# Fitting an antibody to a HicB-like antitoxin

A histidine on a strand of the target sits where an antibody's heavy and light chains meet, within reach of both. The target is a HicB-like antitoxin domain-containing protein from the Bacteroidota/Chlorobiota group, and the binder is an antibody Fv.

Target sequence: MQNMFTFKIEPDEGEFHSWIPELPGCHTHGKTVAEAMQNLKDAMRLYLEVELEKNIAEQALEFVA

Starting design: VH: QVQLQQSGAELVKPGASVKLSCKASGYDFTDFAINWVRQRPEQGLEWIGWILAINGKTQYNEKFKGKATLTTDTSSSTAYMQLSRLTSEDSAVYFCARIKPYSGLAYWGQGTLVTVSA VL: DIVMTQSPATLSVTPGDRVSLSCRASQSVYNRFHWYQQKSHESPRLLIKYGSTRVSGIPSRFSGSGSGSDFTLSINSVEPEDVGVYYCQNDLVGILTFGAGTKLELK

In silico complex, binder last:
């Protein structure tokens, strides 16, 4: 099972807005393209860390049941 | 320019199923999830779930698991929601909606009225 | 999960009044918090994103404040066109929850 993440960016509100289509809550901004892409990488890392912690907790509950 | 065009009103009998549609235009359909929101008469907004056209992944509000089933057809840029085993409690307006990057739900369809009546 | 509690349920006002609508989350949502307006027979409209940032095209009489679990929407001089229902919403970790709404009506 492979996860492929797509990094998208568009100009908006006088800056750049960026998002990952595969991760609906993962979107951010930056004053330059480089900043918006770096912030998106940071946001993705945090998003995936939270998802991993949630999945581990759910698996633990299934083993107890 | 972004538009979410929803299917027309439905009048259905209890026990039946209905399939609502939300046709997206003005953007690449695979770039964003389609969210679904219910609003029963004189009541608030309830998030049902979202679906990603890019990979078919879904997330549901626990309350709607077993009631709502989300699908997409990427070739027609259309999201669908099937509501099963309808009762009068399912009578509502159903919206589809999309986020804007670095924002909340900025784009909304016009809503589809579902009336469940004997 | 996260419960969003709005108060008051209904607010009756006169044009020109300054009003505040409250929304409290059952746990911190940080700034993953938004306000929507819904007028009669219309789809909801995004007003304020991330607790305090007014969306383009929204009149300056609307403002949002707060963070974490306590948020306030303020209208500094209500106009007749502001009649409708106001919803708060969080989208922490891709799960969306709305408050029950505050109905704003004219006396």
């Amino acid at each position: 099972m492979q996860n492929m993440f797509t990094f998208k960016i568009e100009p908006d509100e006088g800056e750049f807005h960026s998002w990952i289509p595969e991760l609906p809550g993962c979107h951010t901004h930056g004053k330059t393209v480089a900043e918006a892409m770096q912030n998106l990488k940071d946001a993705m890392r945090l998003y995936l860390e939270v998802e991993l912690e949630k999945n581990i907790a759910e698996q633990a509950l299934e083993f107890v049941a | 320019q972004v538009q979410l065009q929803q299917s027309g009103a439905e009048l259905v009998k209890p026990g039946a199923s209905v399939k609502l549609s939300c046709k997206a235009s003005g953007y690449d359909f695979t770039d964003f999830a389609i969210n679904w929101v219910r609003q029963r008469p004189e009541q608030g907004l309830e998030w049902i779930g979202w679906i990603l056209a890019i990979n078919g992944k879904t997330q549901y509000n626990e309350k709607f698991k077993g009631k709502a089933t989300l699908t997409t057809d990427t070739s027609s840029s259309t999201a669908y929601m099937q509501l099963s085993r309808l009762t009068s409690e399912d009578s509502a307006v159903y919206f589809c909606a999309r986020i804007k990057p670095y924002s909340g739900l900025a784009y909304w369809g016009q809503g589809t009225l579902v009336t469940v009546s004997a | 999960d996260i419960v969003m509690t709005q108060s008051p349920a209904t607010l009756s006002v006169t044009p020109g009044d300054r009003v505040s609508l409250s929304c409290r989350a059952s746990q911190s949502v940080y700034n993953r918090f938004h306000w929507y307006q819904q007028k009669s027979h219309e789809s909801p409209r995004l007003l304020i994103k991330y607790g305090s940032t007014r969306v383009s095209g929204i009149p300056s009489r609307f403002s949002g404040s707060g963070s974490g679990s306590d948020f306030t929407l303020s209208i500094n001089s209500v106009e007749p066109e502001d009649v409708g229902v106001y919803y708060c919403q969080n989208d922490l970790v891709g799960i969306l929850t709305f408050g029950a709404g505050t109905k704003l009506e004219l006396k």

All structures and outcomes here are computed predictions, and none has been confirmed by experiment. Numbering is sequential along each chain. Antibody residues are labelled heavy or light, and all others belong to the target.

That histidine, His27, initially meets heavy Ile99, heavy Tyr102 and light Tyr50. The heavy chain also covers Trp19 on a strand and Glu22 and Pro24 in a loop, while light Val93 reaches Val50 on a helix.

## Heavy F32H/S103H

What do histidines do in CDR-H1 and CDR-H3? The mutant ranks better and becomes the running best. Heavy His32 lies against Trp19, as the phenylalanine did. Heavy Ser103 only grazed His27, whereas histidine also brushes Asp12, Glu13 and His17. A longer polar side chain may suit that patch, though neither substitution is tested alone.

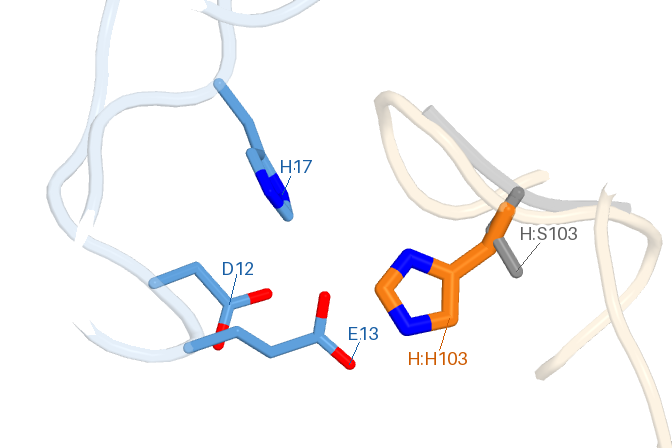
Heavy S103H, with the old side chain gray, the new one orange, and target Asp12, Glu13 and His17 blue. These views use one predicted model apiece and draw its polar contacts as dashes; the discussion ignores those that don't recur across predictions.

## Light R32Y/Y50W/V55A

Does a more aromatic light chain help? It ranks about the same, so the running best stays. Light Tyr32 hydrogen-bonds to the His27 backbone, where arginine bonded to that of Gly25. Light Trp50 trades a hydrogen bond for packing against His27 and Thr28, and light 55 has no lasting contact. Heavy Pro101 and heavy Tyr102 lose hydrogen bonds, perhaps cancelling the gains.

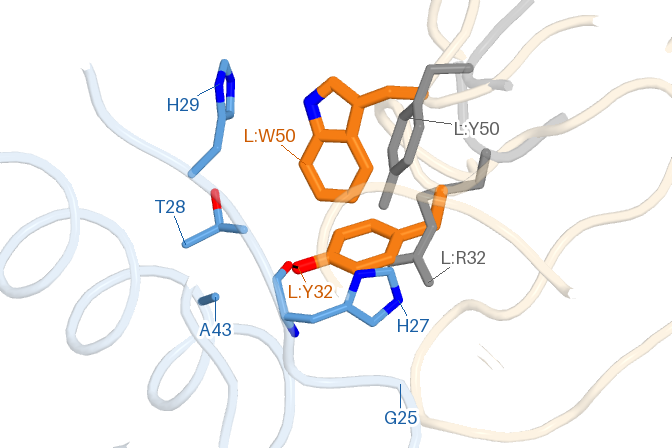
Light R32Y/Y50W beside target Gly25, His27 and Thr28.

## Heavy I54K with light Y50W/V93A

What if that tryptophan comes with a lysine and an alanine? This set is predicted to improve binding and is carried forward. Heavy Lys54 keeps isoleucine's contact with Glu22 and adds a salt bridge, a plausible source of the gain. Light Trp50 again covers His27 and Thr28, while the smaller light Ala93 meets Tyr47 as well as Val50.

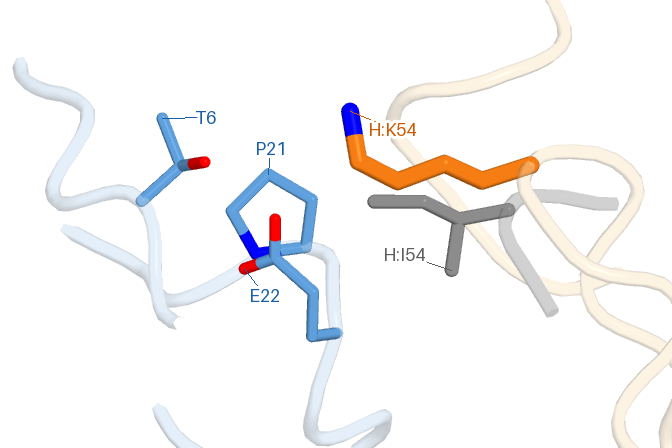
Heavy I54K near target Thr6, Pro21 and Glu22.

## Heavy P101L with light A93I

Is there room for larger aliphatic side chains? The mutant ranks far worse and is dropped. Heavy Pro101 rested on Trp19 and light Ala93 on the helix. No reliable pose emerges, so altered loop shape or crowding is only a guess.

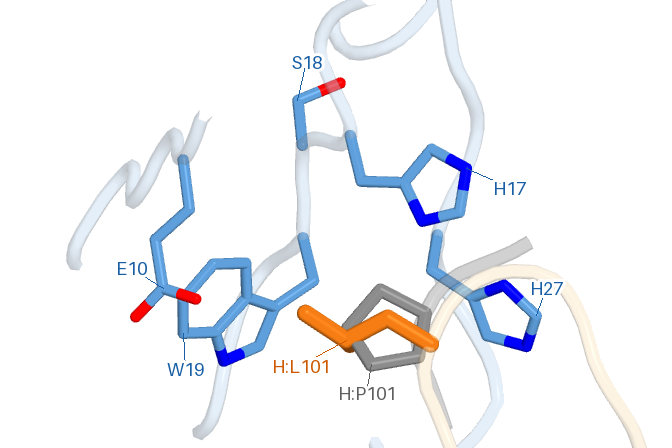
Heavy P101L with target His17, Trp19 and His27.

## Heavy K54Y/Y102V

Can CDR-H2 gain a tyrosine while CDR-H3 gives one up? The pair is expected to hurt badly and is not kept. Heavy Tyr54 touches Glu22 but cannot form the salt bridge. Heavy Val102 retains the backbone bond to His27 and contact with His17 and His29, yet the pose shifts. Losing either the charge or the ring could matter.

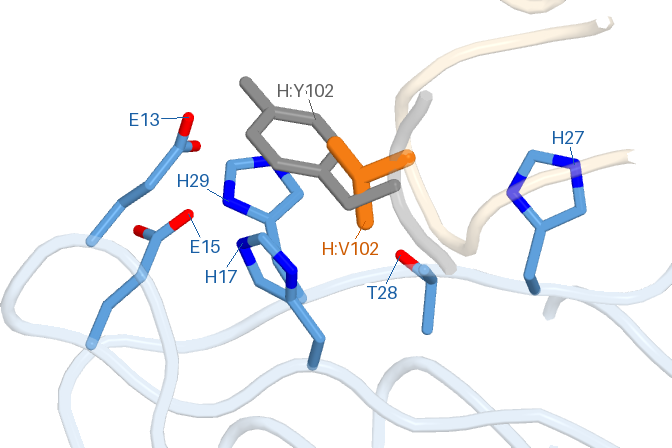
Heavy Y102V facing target His17, His27 and His29.

## Heavy H32L/P101H with light W50S

How does the design take new side chains facing the strands? It ranks far worse, leaving the running best unchanged. Both heavy positions lay against Trp19, and light Trp50 covered His27 and Thr28, which serine is probably too small to do. The mutant cannot be placed with confidence, so its contacts are unknown.

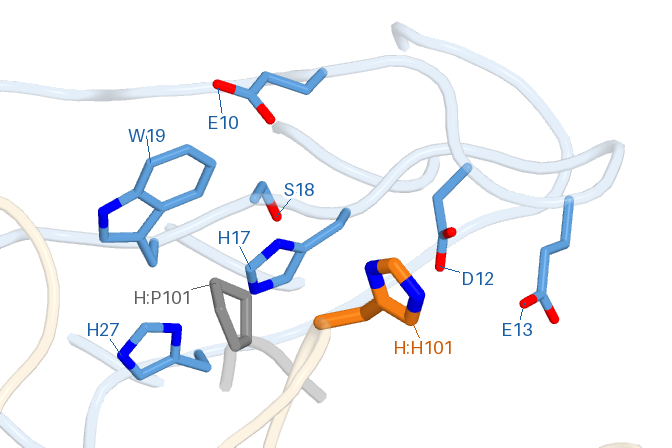
Heavy P101H near target His17, Ser18 and Trp19.

## Heavy Y102M with light D91E

What about a flexible methionine and a longer acid? They are predicted to destabilize the complex greatly and are discarded. Heavy Met102 keeps tyrosine's partners, and light Glu91 turns a glancing contact with His27 into a hydrogen bond. Elsewhere hydrogen bonds appear while packing at Trp19, Pro24 and Leu46 thins. These contacts do not explain so large a drop.

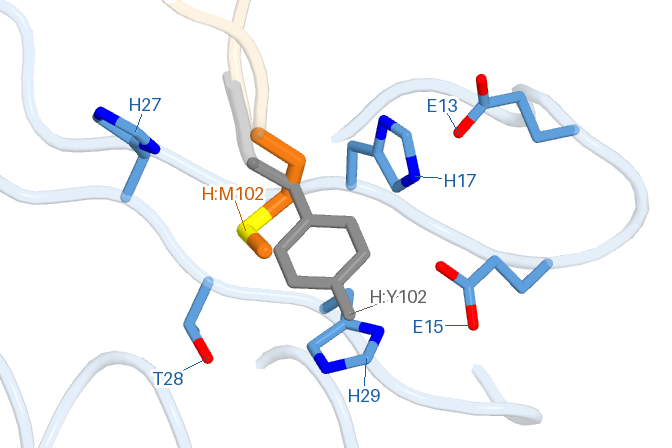
Heavy Y102M beside target His17, Thr28 and His29.

## Heavy L52A with light W50Y/A93F

Does redistributing bulk matter? The ranking hardly moves, and the running best stands. Heavy Ala52 keeps Pro24 but loses Glu22, and the heavy Lys54 salt bridge disappears. In possible compensation, light Tyr50 hydrogen-bonds to His27 and heavy Pro101 to His17. Light Phe93 exchanges Tyr47 for Leu46, so a large residue can fit here.

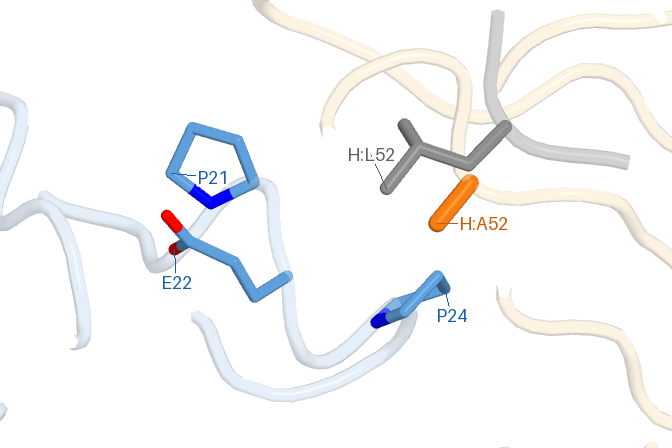
Heavy L52A with target Pro21, Glu22 and Pro24.

## Light D91L/L92W

Would a more hydrophobic CDR-L3 suit the site? These substitutions are predicted to impair binding severely and are left behind. Light Leu91 settles against Gly25, but lacks aspartate's ability to hydrogen-bond. Light Trp92 only skims Val50, where leucine made firm contact. Heavy Ile99 also loses His27, suggesting a disturbed fit between the chains.

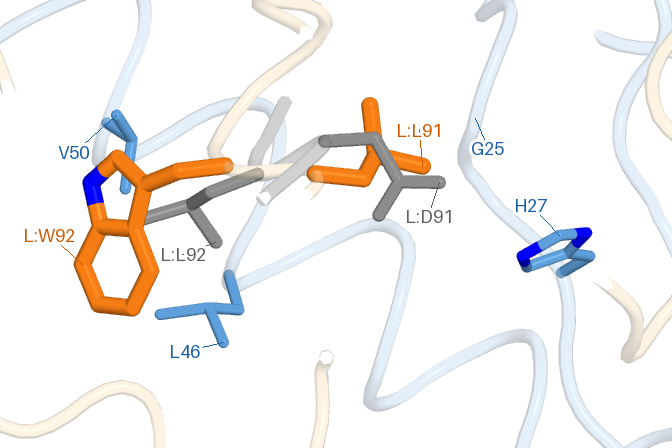
Light D91L/L92W near target Gly25, His27 and Val50.

## Light R32Y/W50Y

What do paired tyrosines do on the light chain? They leave the ranking essentially level and are not adopted. Light Tyr32 engages His27 and its backbone, where arginine made only passing contact. Light Tyr50 adds hydrogen bonds to His27 but gives up tryptophan's contact with Thr28. Extra hydrogen bonds need not mean a better prediction.

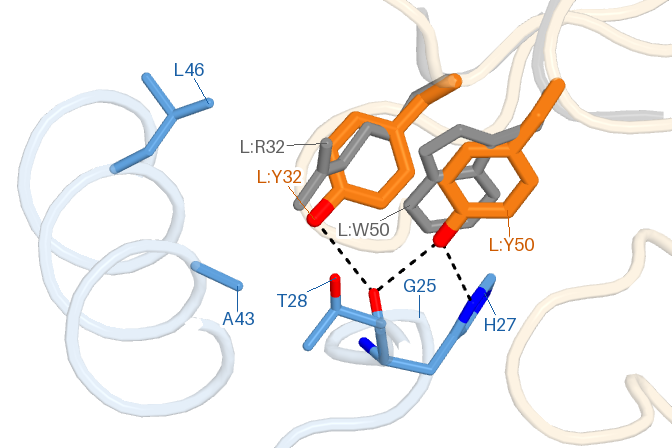
Light R32Y/W50Y around target His27 and Thr28.

## Heavy D31I with light R32I/G94M

Can hydrophobic residues replace two charges and a glycine? The mutant ranks far worse and is set aside. Heavy Asp31 formed a salt bridge with Lys8, which isoleucine cannot do, while both light positions had only faint contacts. The lost charge is a suspect, but there is no dependable pose to check.

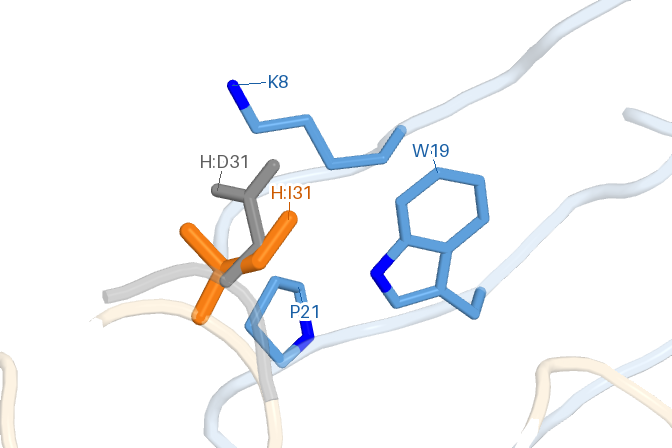
Heavy D31I beside target Lys8, Trp19 and Pro21.

## Heavy A33P/Y102L

How do proline in CDR-H1 and leucine in CDR-H3 fare? They are expected to hurt a great deal, and neither is kept. Heavy Ala33 touched Pro24, and heavy Tyr102 lay along His17 and His29. The new arrangement is uncertain, though proline may strain the backbone and leucine may poorly imitate a flat ring.

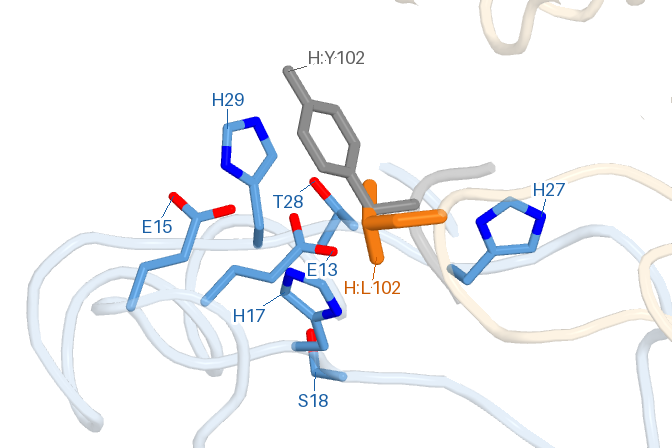
Heavy Y102L with target His17, His27 and His29.

## Heavy I99F/P101G with light G94L

What happens when both CDR3 loops change in bulk and flexibility? The mutant is predicted to destabilize the complex sharply and goes no further. Heavy Ile99 met His27, heavy Pro101 met Trp19, and light Gly94 lay at the edge of Pro24, Gly25 and Tyr47. Glycine could loosen CDR-H3, but no trustworthy structure shows the cause.

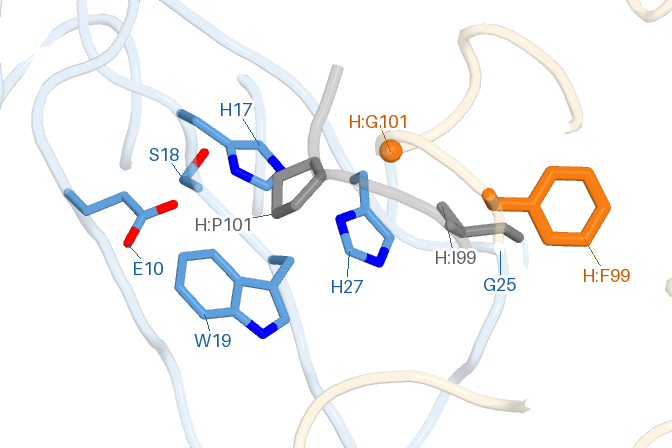
Heavy I99F/P101G near target His17, Trp19 and His27.

## Heavy I99S with light D91Y/G94S

Can the heavy side shrink while the light side grows? This ranks far worse, so the running best holds. Serine removes hydrophobic surface that heavy Ile99 offered His27, and tyrosine may crowd the spot where light Asp91 approached it. With the pose unresolved, both explanations are tentative.

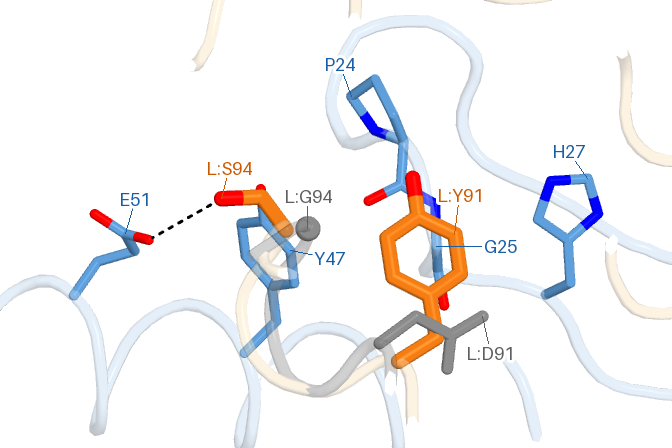
Light D91Y/G94S with target Gly25, His27 and Tyr47.

## Light R32Y/K49H/V55A

What if two earlier substitutions return with a framework change? Together they are predicted to stabilize the complex, giving a new running best. Light Tyr32 again rests on His27 and bonds to its backbone. Light His49 gives up lysine's salt bridge to Glu13, and light Ala55 stays off the interface. Heavy Lys100 leaves Asp12 and, with heavy Pro101, engages His17. Only light K49H is absent from the earlier ties, but the differing backgrounds prevent crediting it alone.

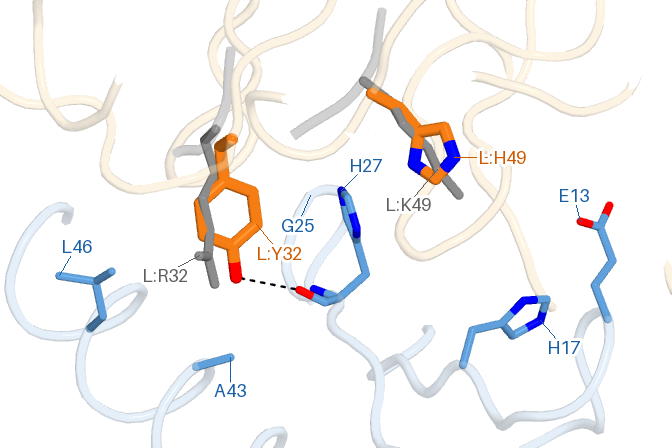
Light R32Y/K49H beside target Glu13, His17 and His27.

## Heavy L52P/K54R with light G94L

Do proline and arginine suit CDR-H2, alongside leucine in CDR-L3? The mutant ranks worse and is not retained. Heavy Pro52 loses Glu22. Heavy Arg54 preserves the salt bridge but brings its positive charge near Lys8, which may repel it. Light Leu94 reaches Tyr47, Val50 and Glu51, while CDR-H3 loses contacts with His17.

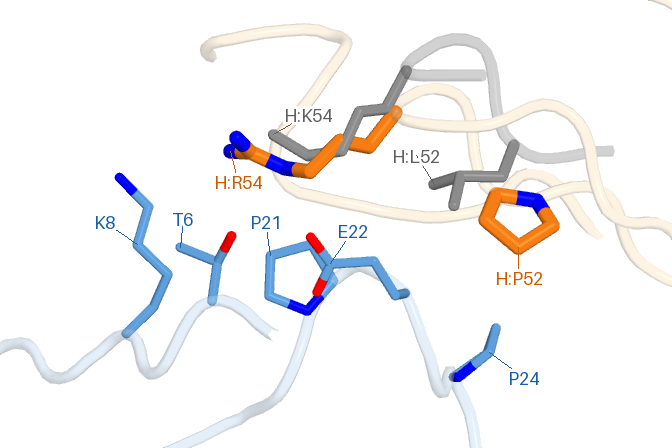
Heavy L52P/K54R near target Lys8, Glu22 and Pro24.

## Heavy W50L/H103Y with light G94Y

Is it useful to rearrange the aromatic residues? The change is predicted to impair binding and is rejected. Heavy Leu50 still touches Pro24, and heavy Tyr103 bonds to Asp12 as histidine did. Light Tyr94 extends to Tyr47, Glu51 and the target's Lys54. The interface gains contacts, so they offer no clear reason for the decline.

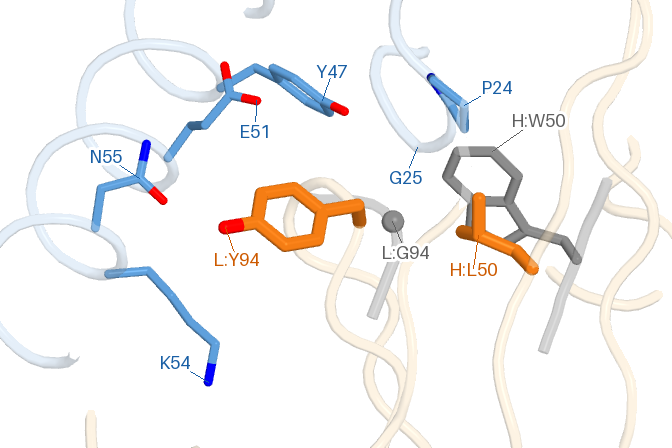
Light G94Y and heavy W50L with target Pro24, Tyr47 and Glu51.

## Heavy H32M/W50S/I99S

Will methionine and two serines serve on the heavy chain? They rank far worse, and the running best remains. Heavy Met32 still lies against Trp19, but heavy Ser50 and heavy Ser99 no longer hold Pro24 and His27, respectively. The short side chains probably leave gaps, and neighboring packing is lost too.

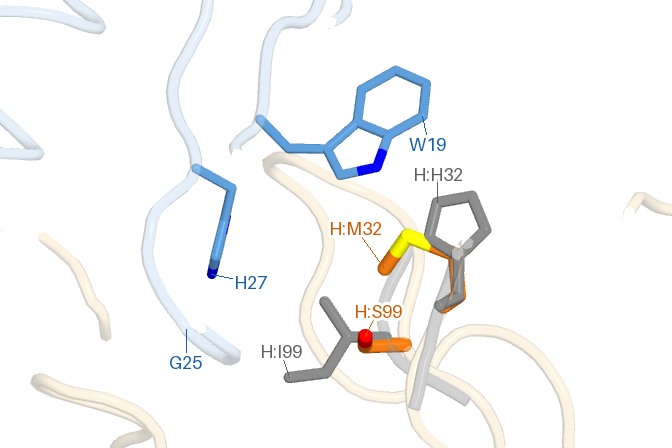
Heavy H32M/I99S beside target Trp19, Gly25 and His27.

## Heavy F32H/I54K/S103H with light R32Y/K49H/Y50W/V55A/V93A

The best design overall carries these substitutions. It ranks far better than the start, and its interface is confidently predicted.

Final design: VH: QVQLQQSGAELVKPGASVKLSCKASGYDFTDHAINWVRQRPEQGLEWIGWILAKNGKTQYNEKFKGKATLTTDTSSSTAYMQLSRLTSEDSAVYFCARIKPYHGLAYWGQGTLVTVSA VL: DIVMTQSPATLSVTPGDRVSLSCRASQSVYNYFHWYQQKSHESPRLLIHWGSTRASGIPSRFSGSGSGSDFTLSINSVEPEDVGVYYCQNDLAGILTFGAGTKLELK

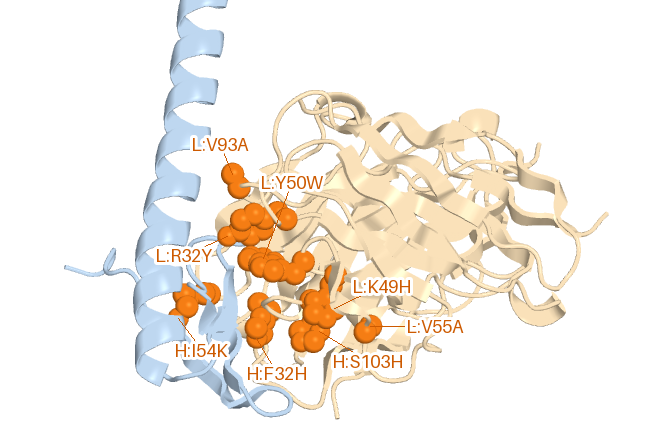
The whole final complex, with the target pale blue, the binder pale orange, and side chains that differ from the start as orange spheres.

## What this target wants from a binder

The predictions favor surrounding His27 with both packing and polar partners: hydrophobic heavy Ile99, rigid heavy Pro101, aromatic heavy Tyr102, light Tyr32 and light Trp50, and the short acid of light Asp91. Tyrosine also appears acceptable at light 50.

Around that center, they favor complementary charges, with heavy Asp31 facing Lys8 and heavy Lys54 facing Glu22, although the salt bridges to Asp12 and Glu13 appear dispensable. Heavy His32 rests on Trp19, and polar heavy His103 bonds to Asp12. Heavy Ala33, heavy Trp50 and heavy Leu52 give Pro24 a hydrophobic seat, while light Tyr30, light Leu92 and light Ala93 cover the nonpolar face of the helix.

The predictions argue against replacing heavy Ile99, heavy Pro101, heavy Tyr102, heavy Trp50, light Asp91 or light Gly94. Every mutant that alters one ranks worse, sometimes despite added contacts. Each also carries other substitutions, so the warning rests on a recurring pattern and no single position is proven responsible.